Designing an antibody Fv against high-potential iron-sulfur protein

The target is the high-potential iron-sulfur protein of Thiococcus pfennigii.

Target sequence: EDLPHVDAATNPIAQSLHYIEDANASERNPVTKTELPGSEQFCHNCSFIQADSGAWRPCTLYPGYTVSEDGWCLSWAHKTA

Starting Fv: VH: QVQLVQSGAEVKKPGASVKVSCKAFGYTFTSYMIHWVRQAPGQGLEWVGWILPSHGDTRYAQKFQGRVTMTRDTSISTAYMELSRLRSDDTAVYYCARVDLAQGLYFDSWGQGTMVTVSS VL: DIQMTQSPSSVSASVGDRVTIACQASQYINYLLNWYQQRPGKAPQLLIYKASNLASGVPSRFSGSGSGTDFTLTINSLQPEDFATYYCQQGTDLPLTFGGGTKLEIK

Backbone model:
């Protein structure tokens, strides 16, 4: 059972967190005070991501939806081992 | 000065409903989440759910799904939690708490709590 | 659901003592662990967020450490106002869950 993709234009949480589907294609205000530069911040390396693989993955911040692995939002937090 | 002020204590019979209010002061109400957390007497803390006041989006813990409704009125900076079909094990203090979602899921400010007692 | 286990469930100590409280998550939560202090009859208050960051106004005698599944809250030089129950809380998965609490009593 596949969850729908979060829609950056209409989802209220996505709007509040400035979610973007492809962080390679857009400038953003990166999360600071981390060892990863903004250009390396993506949903796939975020602490809130809920799967190890897949182009679209569940995320704690967007219940009922999937986020793009290449996406990003203001809540990005570095996933550490 | 951030402050969350909750409505007063309630005594209810089993089967009734309760609606608790949480009025926000000292910040932009629509820029933060409101979560609800309860604590039965002498017990620990239990998450009930959240509301995003800007659009009214909600999520509830599974055990409350179908019995809890969270709403808000942005014109008076107030969030509400309504719990229906009350039973004695719903007796608890109900807290509202604020979250800056961009910073993470932690409660940076709490209301004073509302005691809800369910007894026959 | 992520289970949060606190130990000890209660501790008795003297003013000036160093107290350590442990919290363990049932699965990996990175550093997304928060601590609250609750005085009797009062609402909880944020002490530490994201494992080690002191909340505004919290005295420097409080510190937090850990990552992954094992976390510690330390109170250096215990003061009389530190009588309270302390809760950890994971902030990575829904439902958000809390430890069972540690009640600190001063002898």
């Amino acid at each position: 059972e596949d969850l729908p993709h979060v829609d950056a234009a209409t989802n209220p949480i996505a709007q509040s967190l400035h979610y973007i589907e492809d962080a390679n294609a857009s400038e953003r205000n990166p999360v600071t005070k981390t060892e990863l530069p903004g250009s390396e911040q993506f949903c796939h390396n975020c602490s809130f991501i809920q799967a190890d693989s897949g182009a679209w993955r569940p995320c704690t911040l967007y219940p009922g939806y999937t986020v793009s692995e290449d996406g990003w939002c203001l809540s990005w937090a570095h996933k550490t081992a | 000065q951030v402050q969350l002020v909750q409505s007063g204590a309630e005594v209810k019979k089993p089967g009734a409903s309760v609606k608790v209010s949480c009025k926000a002061f000292g910040y932009t109400f629509t820029s933060y989440m409101i979560h609800w957390v309860r604590q039965a007497p002498g017990q620990g803390l239990e998450w009930v759910g959240w509301i995003l006041p800007s659009h009214g989006d909600t999520r509830y813990a599974q055990k409350f799904q179908g019995r809890v409704t969270m709403t808000r009125d942005t014109s008076i900076s107030t969030a509400y939690m309504e719990l229906s079909r009350l039973r004695s094990d719903d007796t608890a203090v109900y807290y509202c708490a604020r979250v800056d979602l961009a910073q993470g899921l932690y409660f940076d400010s709490w209301g004073q709590g509302t005691m809800v007692t369910v007894s026959s | 659901d992520i289970q949060m286990t606190q130990s000890p469930s209660s501790v008795s100590a003297s003013v000036g003592d160093r107290v350590t409280i442990a919290c363990q998550a049932s699965q990996y939560i990175n550093y997304l662990l928060n601590w609250y202090q609750q005085r009797p009859g009062k609402a909880p208050q944020l002490l530490i967020y994201k494992a080690s960051n002191l909340a505004s106004g919290v005295p420097s005698r409080f510190s937090g450490s850990g990552s992954g599944t094992d976390f510690t809250l330390t109170i250096n030089s215990l003061q009389p106002e530190d009588f309270a129950t302390y809760y950890c809380q994971q902030g990575t998965d829904l439902p958000l869950t809390f430890g069972g609490g540690t009640k600190l009593e001063i002898k």

All structures and outcomes here are computed predictions, and none has been tested by experiment.

The first design changes N to D at position L:30, Y to F at L:31 and N to T at L:53 (H: and L: mark the heavy and light chains, each numbered sequentially; target residues have no prefix). The predicted effect is negative. Originally L:N30 hydrogen-bonds to S47 and L:Y31 to the backbone of H78, while L:N53 has no lasting contact. Losing the tyrosine hydroxyl may matter, but the new complex is too uncertain to tell. The starting Fv remains the working design.

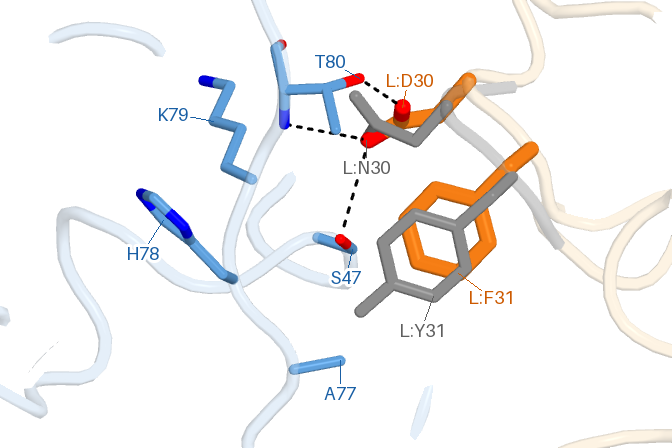
N to D at L:30 and Y to F at L:31 beside S47, H78 and T80, with old side chains gray, new ones orange and target residues blue. Each close-up shows one of several predicted models, with close polar atoms joined by dashes; some don't hold up in repeat predictions, and the text doesn't count them.

The second design combines A to N at position H:102, L to D at H:105 and Y to L at L:28. It is predicted to bind much more weakly. The original residues rest against L74, L61 and the T80–A81 terminus, respectively. No reliable placement emerges for the variant; polar groups facing two target leucines are a plausible cause. The replacements are dropped.

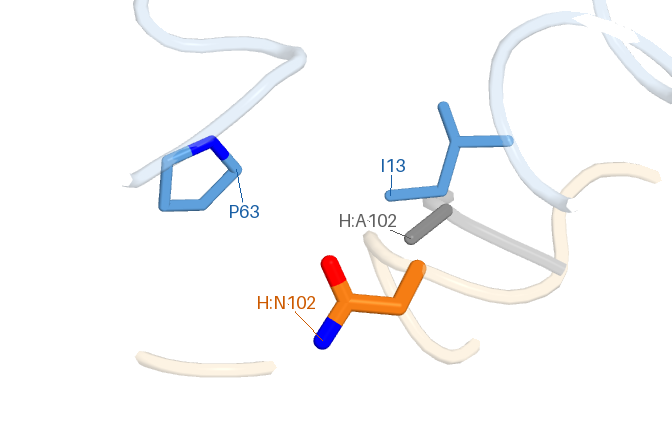
A to N at H:102, with I13 and P63 drawn and the old binder superposed on the new pose.

Next come H to F at position H:55, Q to L at H:103 and T to L at L:92, which together are predicted to be neutral. H:F55 still touches P12 but exchanges a hydrogen bond to Q15 for packing. Neither residue at H:103 engages the target steadily. L:L92 keeps its backbone hydrogen bond to T60 and reaches F48. Contacts elsewhere are both made and broken, perhaps cancelling out, and the working design stays.

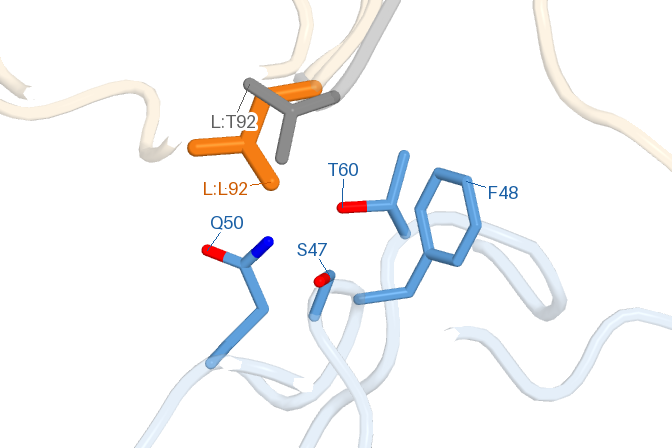
T to L at L:92 among S47, F48, Q50 and T60.

Changing L to M at position H:101 and N to L at L:30 gives a large predicted loss. H:L101 normally lies against L17 while its backbone bonds to S75, and leucine at L:30 cannot supply a side-chain hydrogen bond to S47. Either change could be responsible, since the variant cannot be positioned with confidence. Neither is kept.

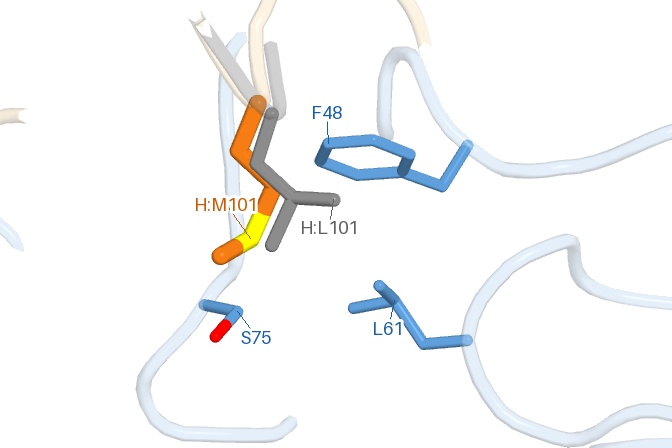
L to M at H:101, with F48, L61 and S75 drawn and the old binder overlaid on the new pose.

With D to E at position H:57 and Y to K at L:28, predicted binding is essentially unchanged. H:E57 grazes P12 and I13, where aspartate had no stable contact. L:K28 retains a hydrogen bond to the A81 backbone but gives up the tyrosine's packing and its bond to T80. New packing by L:N30 on K79 and L:Y31 on T80 may compensate. The starting Fv is retained.

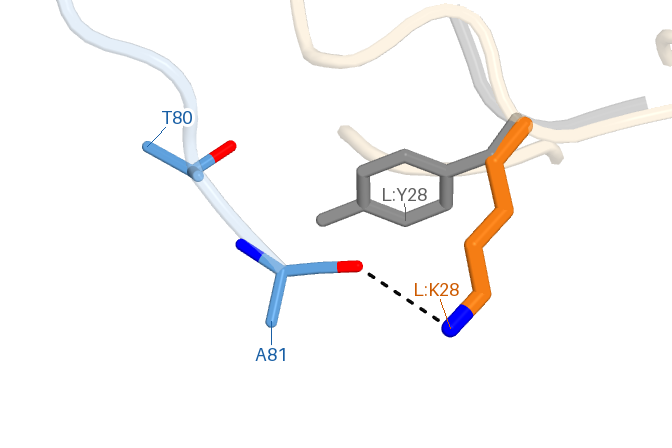
Y to K at L:28 beside T80 and A81.

The sixth design has G to D at position H:56, D to Y at H:57 and T to L at L:92. The modelled interface improves. In the second heavy-chain loop, H:Y57 now covers P12 and I13, while H:56 stays out of contact. In the third light-chain loop, L:L92 again meets F48. Burying these nonpolar target surfaces probably helps, though no replacement is tested alone. All three enter the working design.

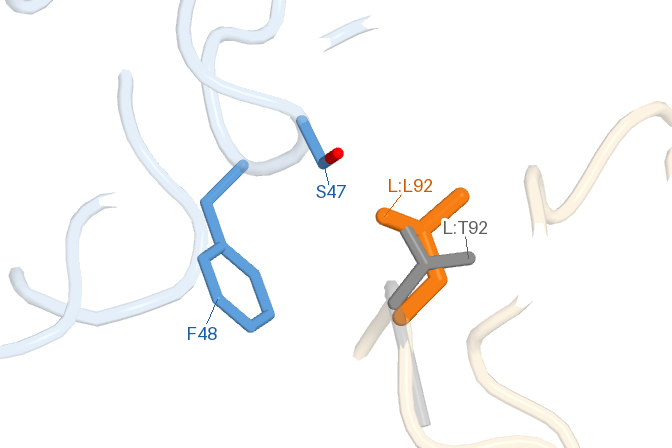
T to L at L:92 next to S47 and F48.

On this background, N to T at position L:53, P to I at L:95 and L to I at L:96 bring a predicted gain. None of these positions touches the target consistently, before or after. Elsewhere, L:N30 gains a bond to the S47 backbone, H:H55 packs against Q15 and L:Y31 against A81, while H:W50 leaves P63 and H:L105 leaves L61. The contacts offer no clear explanation, although the loops may settle differently. The set is carried forward.

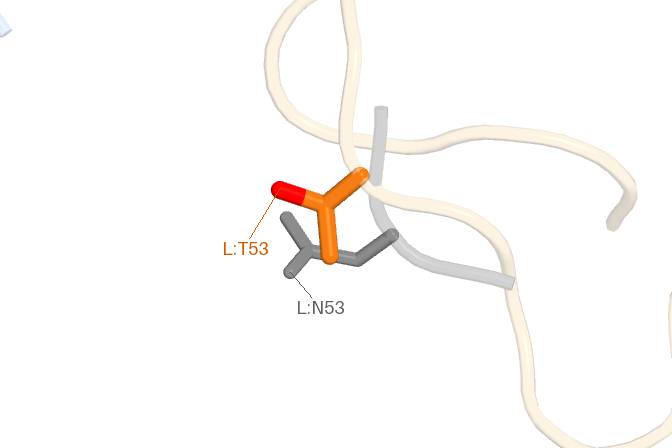
N to T at L:53, with no target residue near enough to draw.

The eighth design introduces N to D at position L:30, Y to F at L:31 and L to K at L:92. The predicted effect is neutral. L:D30 hydrogen-bonds to both S47 and T80, whereas L:F31 loses the bond to H78 and the contact with A81, so the two may offset each other. L:K92 preserves the contacts with F48 and T60, presumably packing through its hydrocarbon stem. The working design is unchanged.

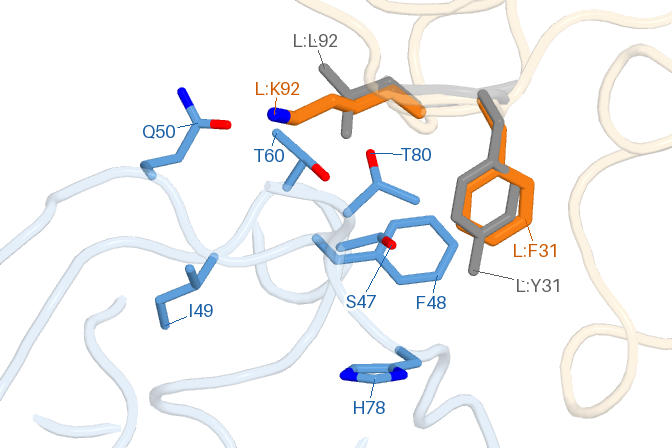
L to K at L:92 and Y to F at L:31, shown with F48, T60, H78 and T80.

Pairing H to F at position H:55 with N to D at L:30 is predicted to be slightly beneficial. H:F55 forgoes the hydrogen bond to Q15 and spreads across P12, Q15 and S16 on a target helix. L:D30 extends the polar contacts from S47 to T80, including its backbone; a carboxylate suits such hydroxyl and amide donors. L:Y31, intact this time, also bonds to S47. Both replacements are adopted, their separate shares unknown.

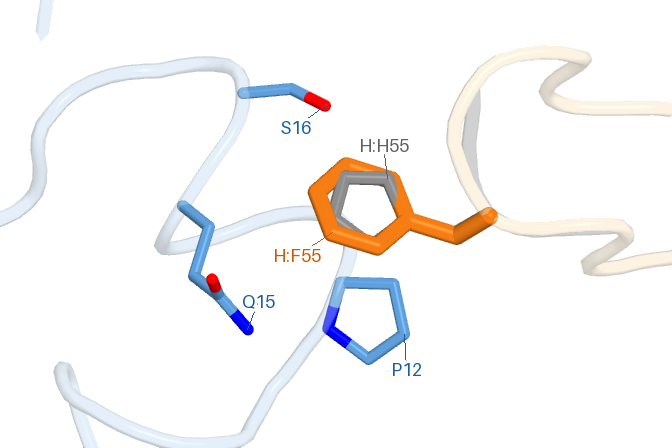
H to F at H:55 against P12, Q15 and S16.

The tenth design carries L to Y at position H:101, D to Q at L:30 and Y to S at L:31. The modelled interface deteriorates sharply, leaving no trustworthy arrangement to inspect. Tyrosine may be too bulky beside L17, and the light-chain changes probably disturb the network around S47, H78 and T80. All are discarded.

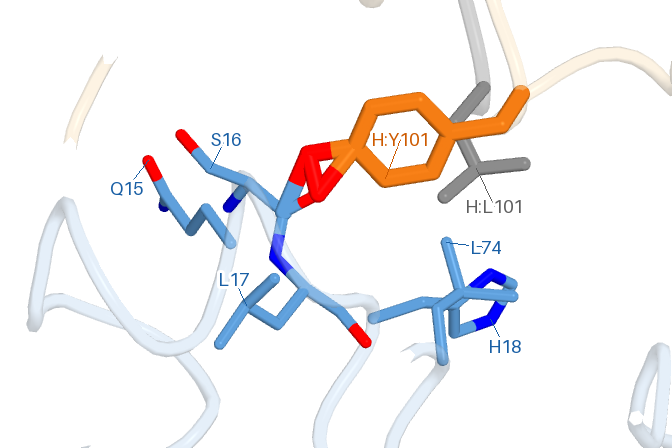
L to Y at H:101, with S16, L17 and L74 drawn and the old binder superposed on the new pose.

A design with Y to W at position H:57, A to S at H:102 and L to I at L:92 is predicted to bind more weakly. H:W57 still covers P12 and I13, and H:S102 keeps L74 while adding a backbone hydrogen bond to K33. However, L:I92 stops packing against T60, though still bonded to it, and L:Y31 loses its bonds to S47 and H78. These losses may outweigh the addition, and the design is set aside.

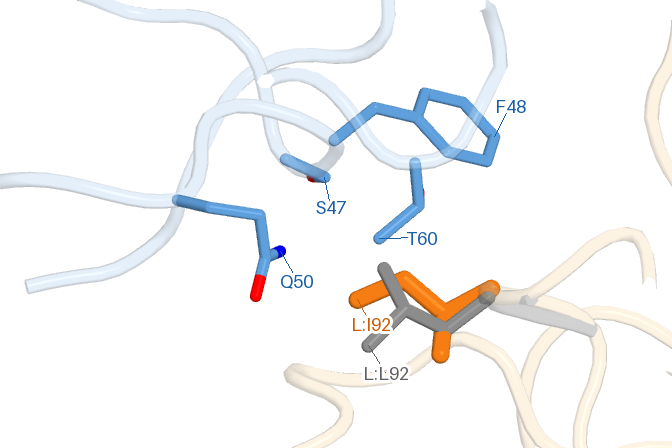
L to I at L:92 among S47, F48, Q50 and T60.

Replacing R to I at position H:59 together with G to F at L:91 is predicted to be deleterious. L:F91 presses on F48, which glycine only brushed, but H:I59 loses the arginine's contact with P63. H:L52 also leaves I13, and L:Y31 releases S47 and T80, suggesting that the added bulk shifts the binder. The pair is not retained.

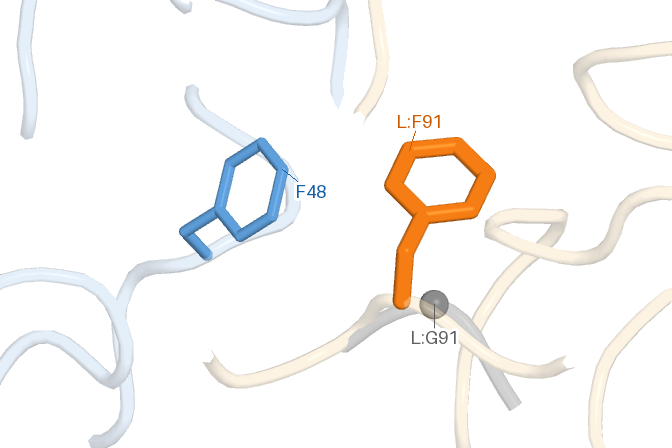
G to F at L:91 beside F48.

The thirteenth design makes L to Y at position H:52, F to L at H:55 and D to H at L:30. The predicted loss is large. The former residues cover the helix from P12 to S16 and bond to S47 and T80. Altering both patches may spoil the fit, but the new geometry is unreliable. The working design stands.

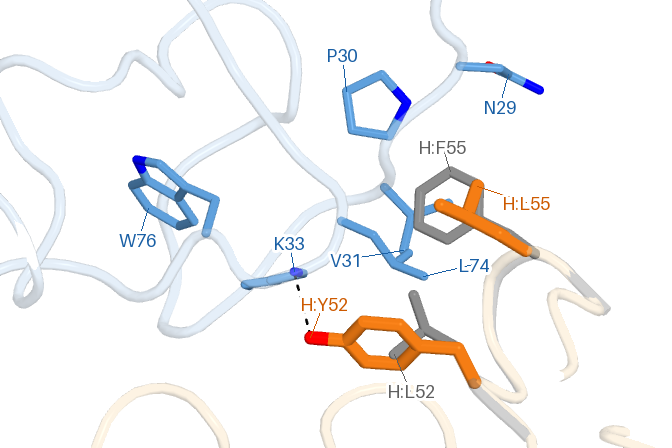
F to L at H:55 and L to Y at H:52, with V31, K33, L74 and W76 drawn and the old binder overlaid on the new pose.

For I to M at position H:34, Y to H at L:31 and L to K at L:92, the predicted effect is negative. H:34 remains out of contact. L:H31 only skims S47, H78 and T80, where tyrosine bonded or packed, and L:D30 loses its bond to S47. L:K92 trades F48 for a bond to the S47 backbone. Because lysine here was earlier part of a neutral design, the weakened network around L:31 is a plausible cause. Nothing is carried forward.

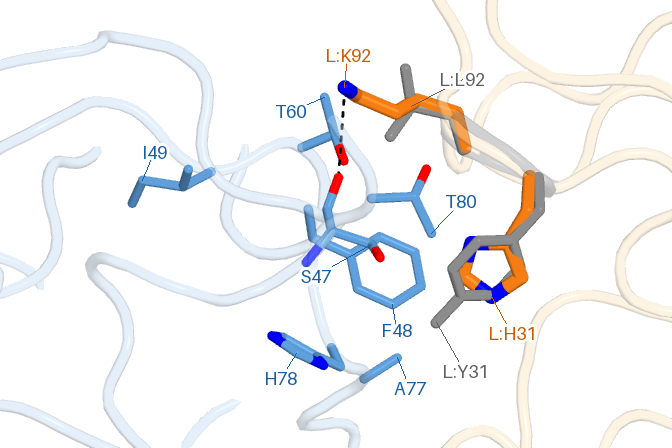
L to K at L:92 and Y to H at L:31, shown with S47, F48, T60, H78 and T80.

With F to Y at position H:55, Y to D at H:57 and Y to F at L:31, the Fv is predicted to bind far more weakly. The changes add a hydroxyl beside the helix, remove the ring covering P12 and I13, and delete the hydroxyl near S47 and H78. Without a dependable model of the complex their effects cannot be separated, and none is adopted.

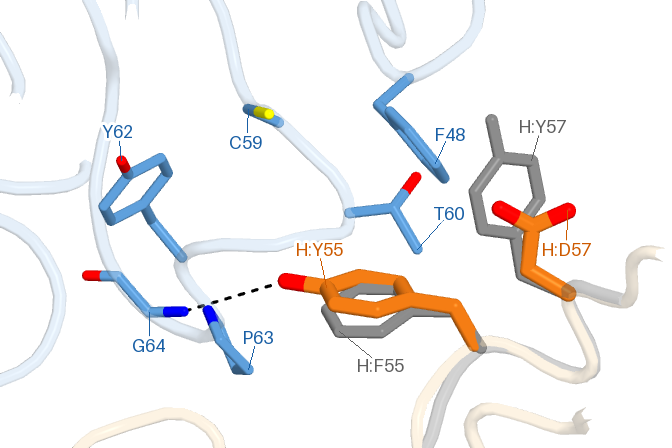
F to Y at H:55 and Y to D at H:57, with F48, T60 and P63 drawn and the old binder superposed on the new pose.

The best design overall is the ninth, which has a confidently modelled interface and is predicted to bind far more tightly than the starting Fv. It has acquired H:F55, H:D56, H:Y57, L:D30, L:T53, L:L92, L:I95 and L:I96.

Final Fv: VH: QVQLVQSGAEVKKPGASVKVSCKAFGYTFTSYMIHWVRQAPGQGLEWVGWILPSFDYTRYAQKFQGRVTMTRDTSISTAYMELSRLRSDDTAVYYCARVDLAQGLYFDSWGQGTMVTVSS VL: DIQMTQSPSSVSASVGDRVTIACQASQYIDYLLNWYQQRPGKAPQLLIYKASTLASGVPSRFSGSGSGTDFTLTINSLQPEDFATYYCQQGLDLIITFGGGTKLEIK

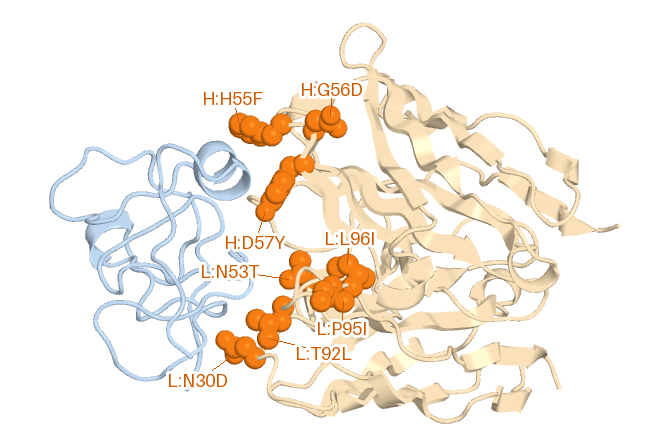
The final complex, with the target pale blue, the binder pale orange and side chains that differ from the start as orange spheres.

The predictions favor hydrophobic and aromatic cover for the target helix around P12 and I13, supplied by H:L52, H:F55 and H:Y57. They also favor nonpolar residues of matched size elsewhere: H:L101 on L17, H:A102 on L74, L:L32 and L:L92 on F48, and L:L94 on L61 and P63, with H:R59 also resting on P63. Around S47, H78 and T80 the preference is for hydrogen bonding, best met by L:D30 together with L:Y31.

Because replacements came in groups, the cautions are inferences. The predictions argue against returning to aspartate at H:57, replacing the leucine at H:101, placing polar residues at H:102 or H:105, using leucine, glutamine or histidine at L:30, and shrinking L:31 to serine or histidine. A new local contact is not expected to pay if it costs established ones elsewhere.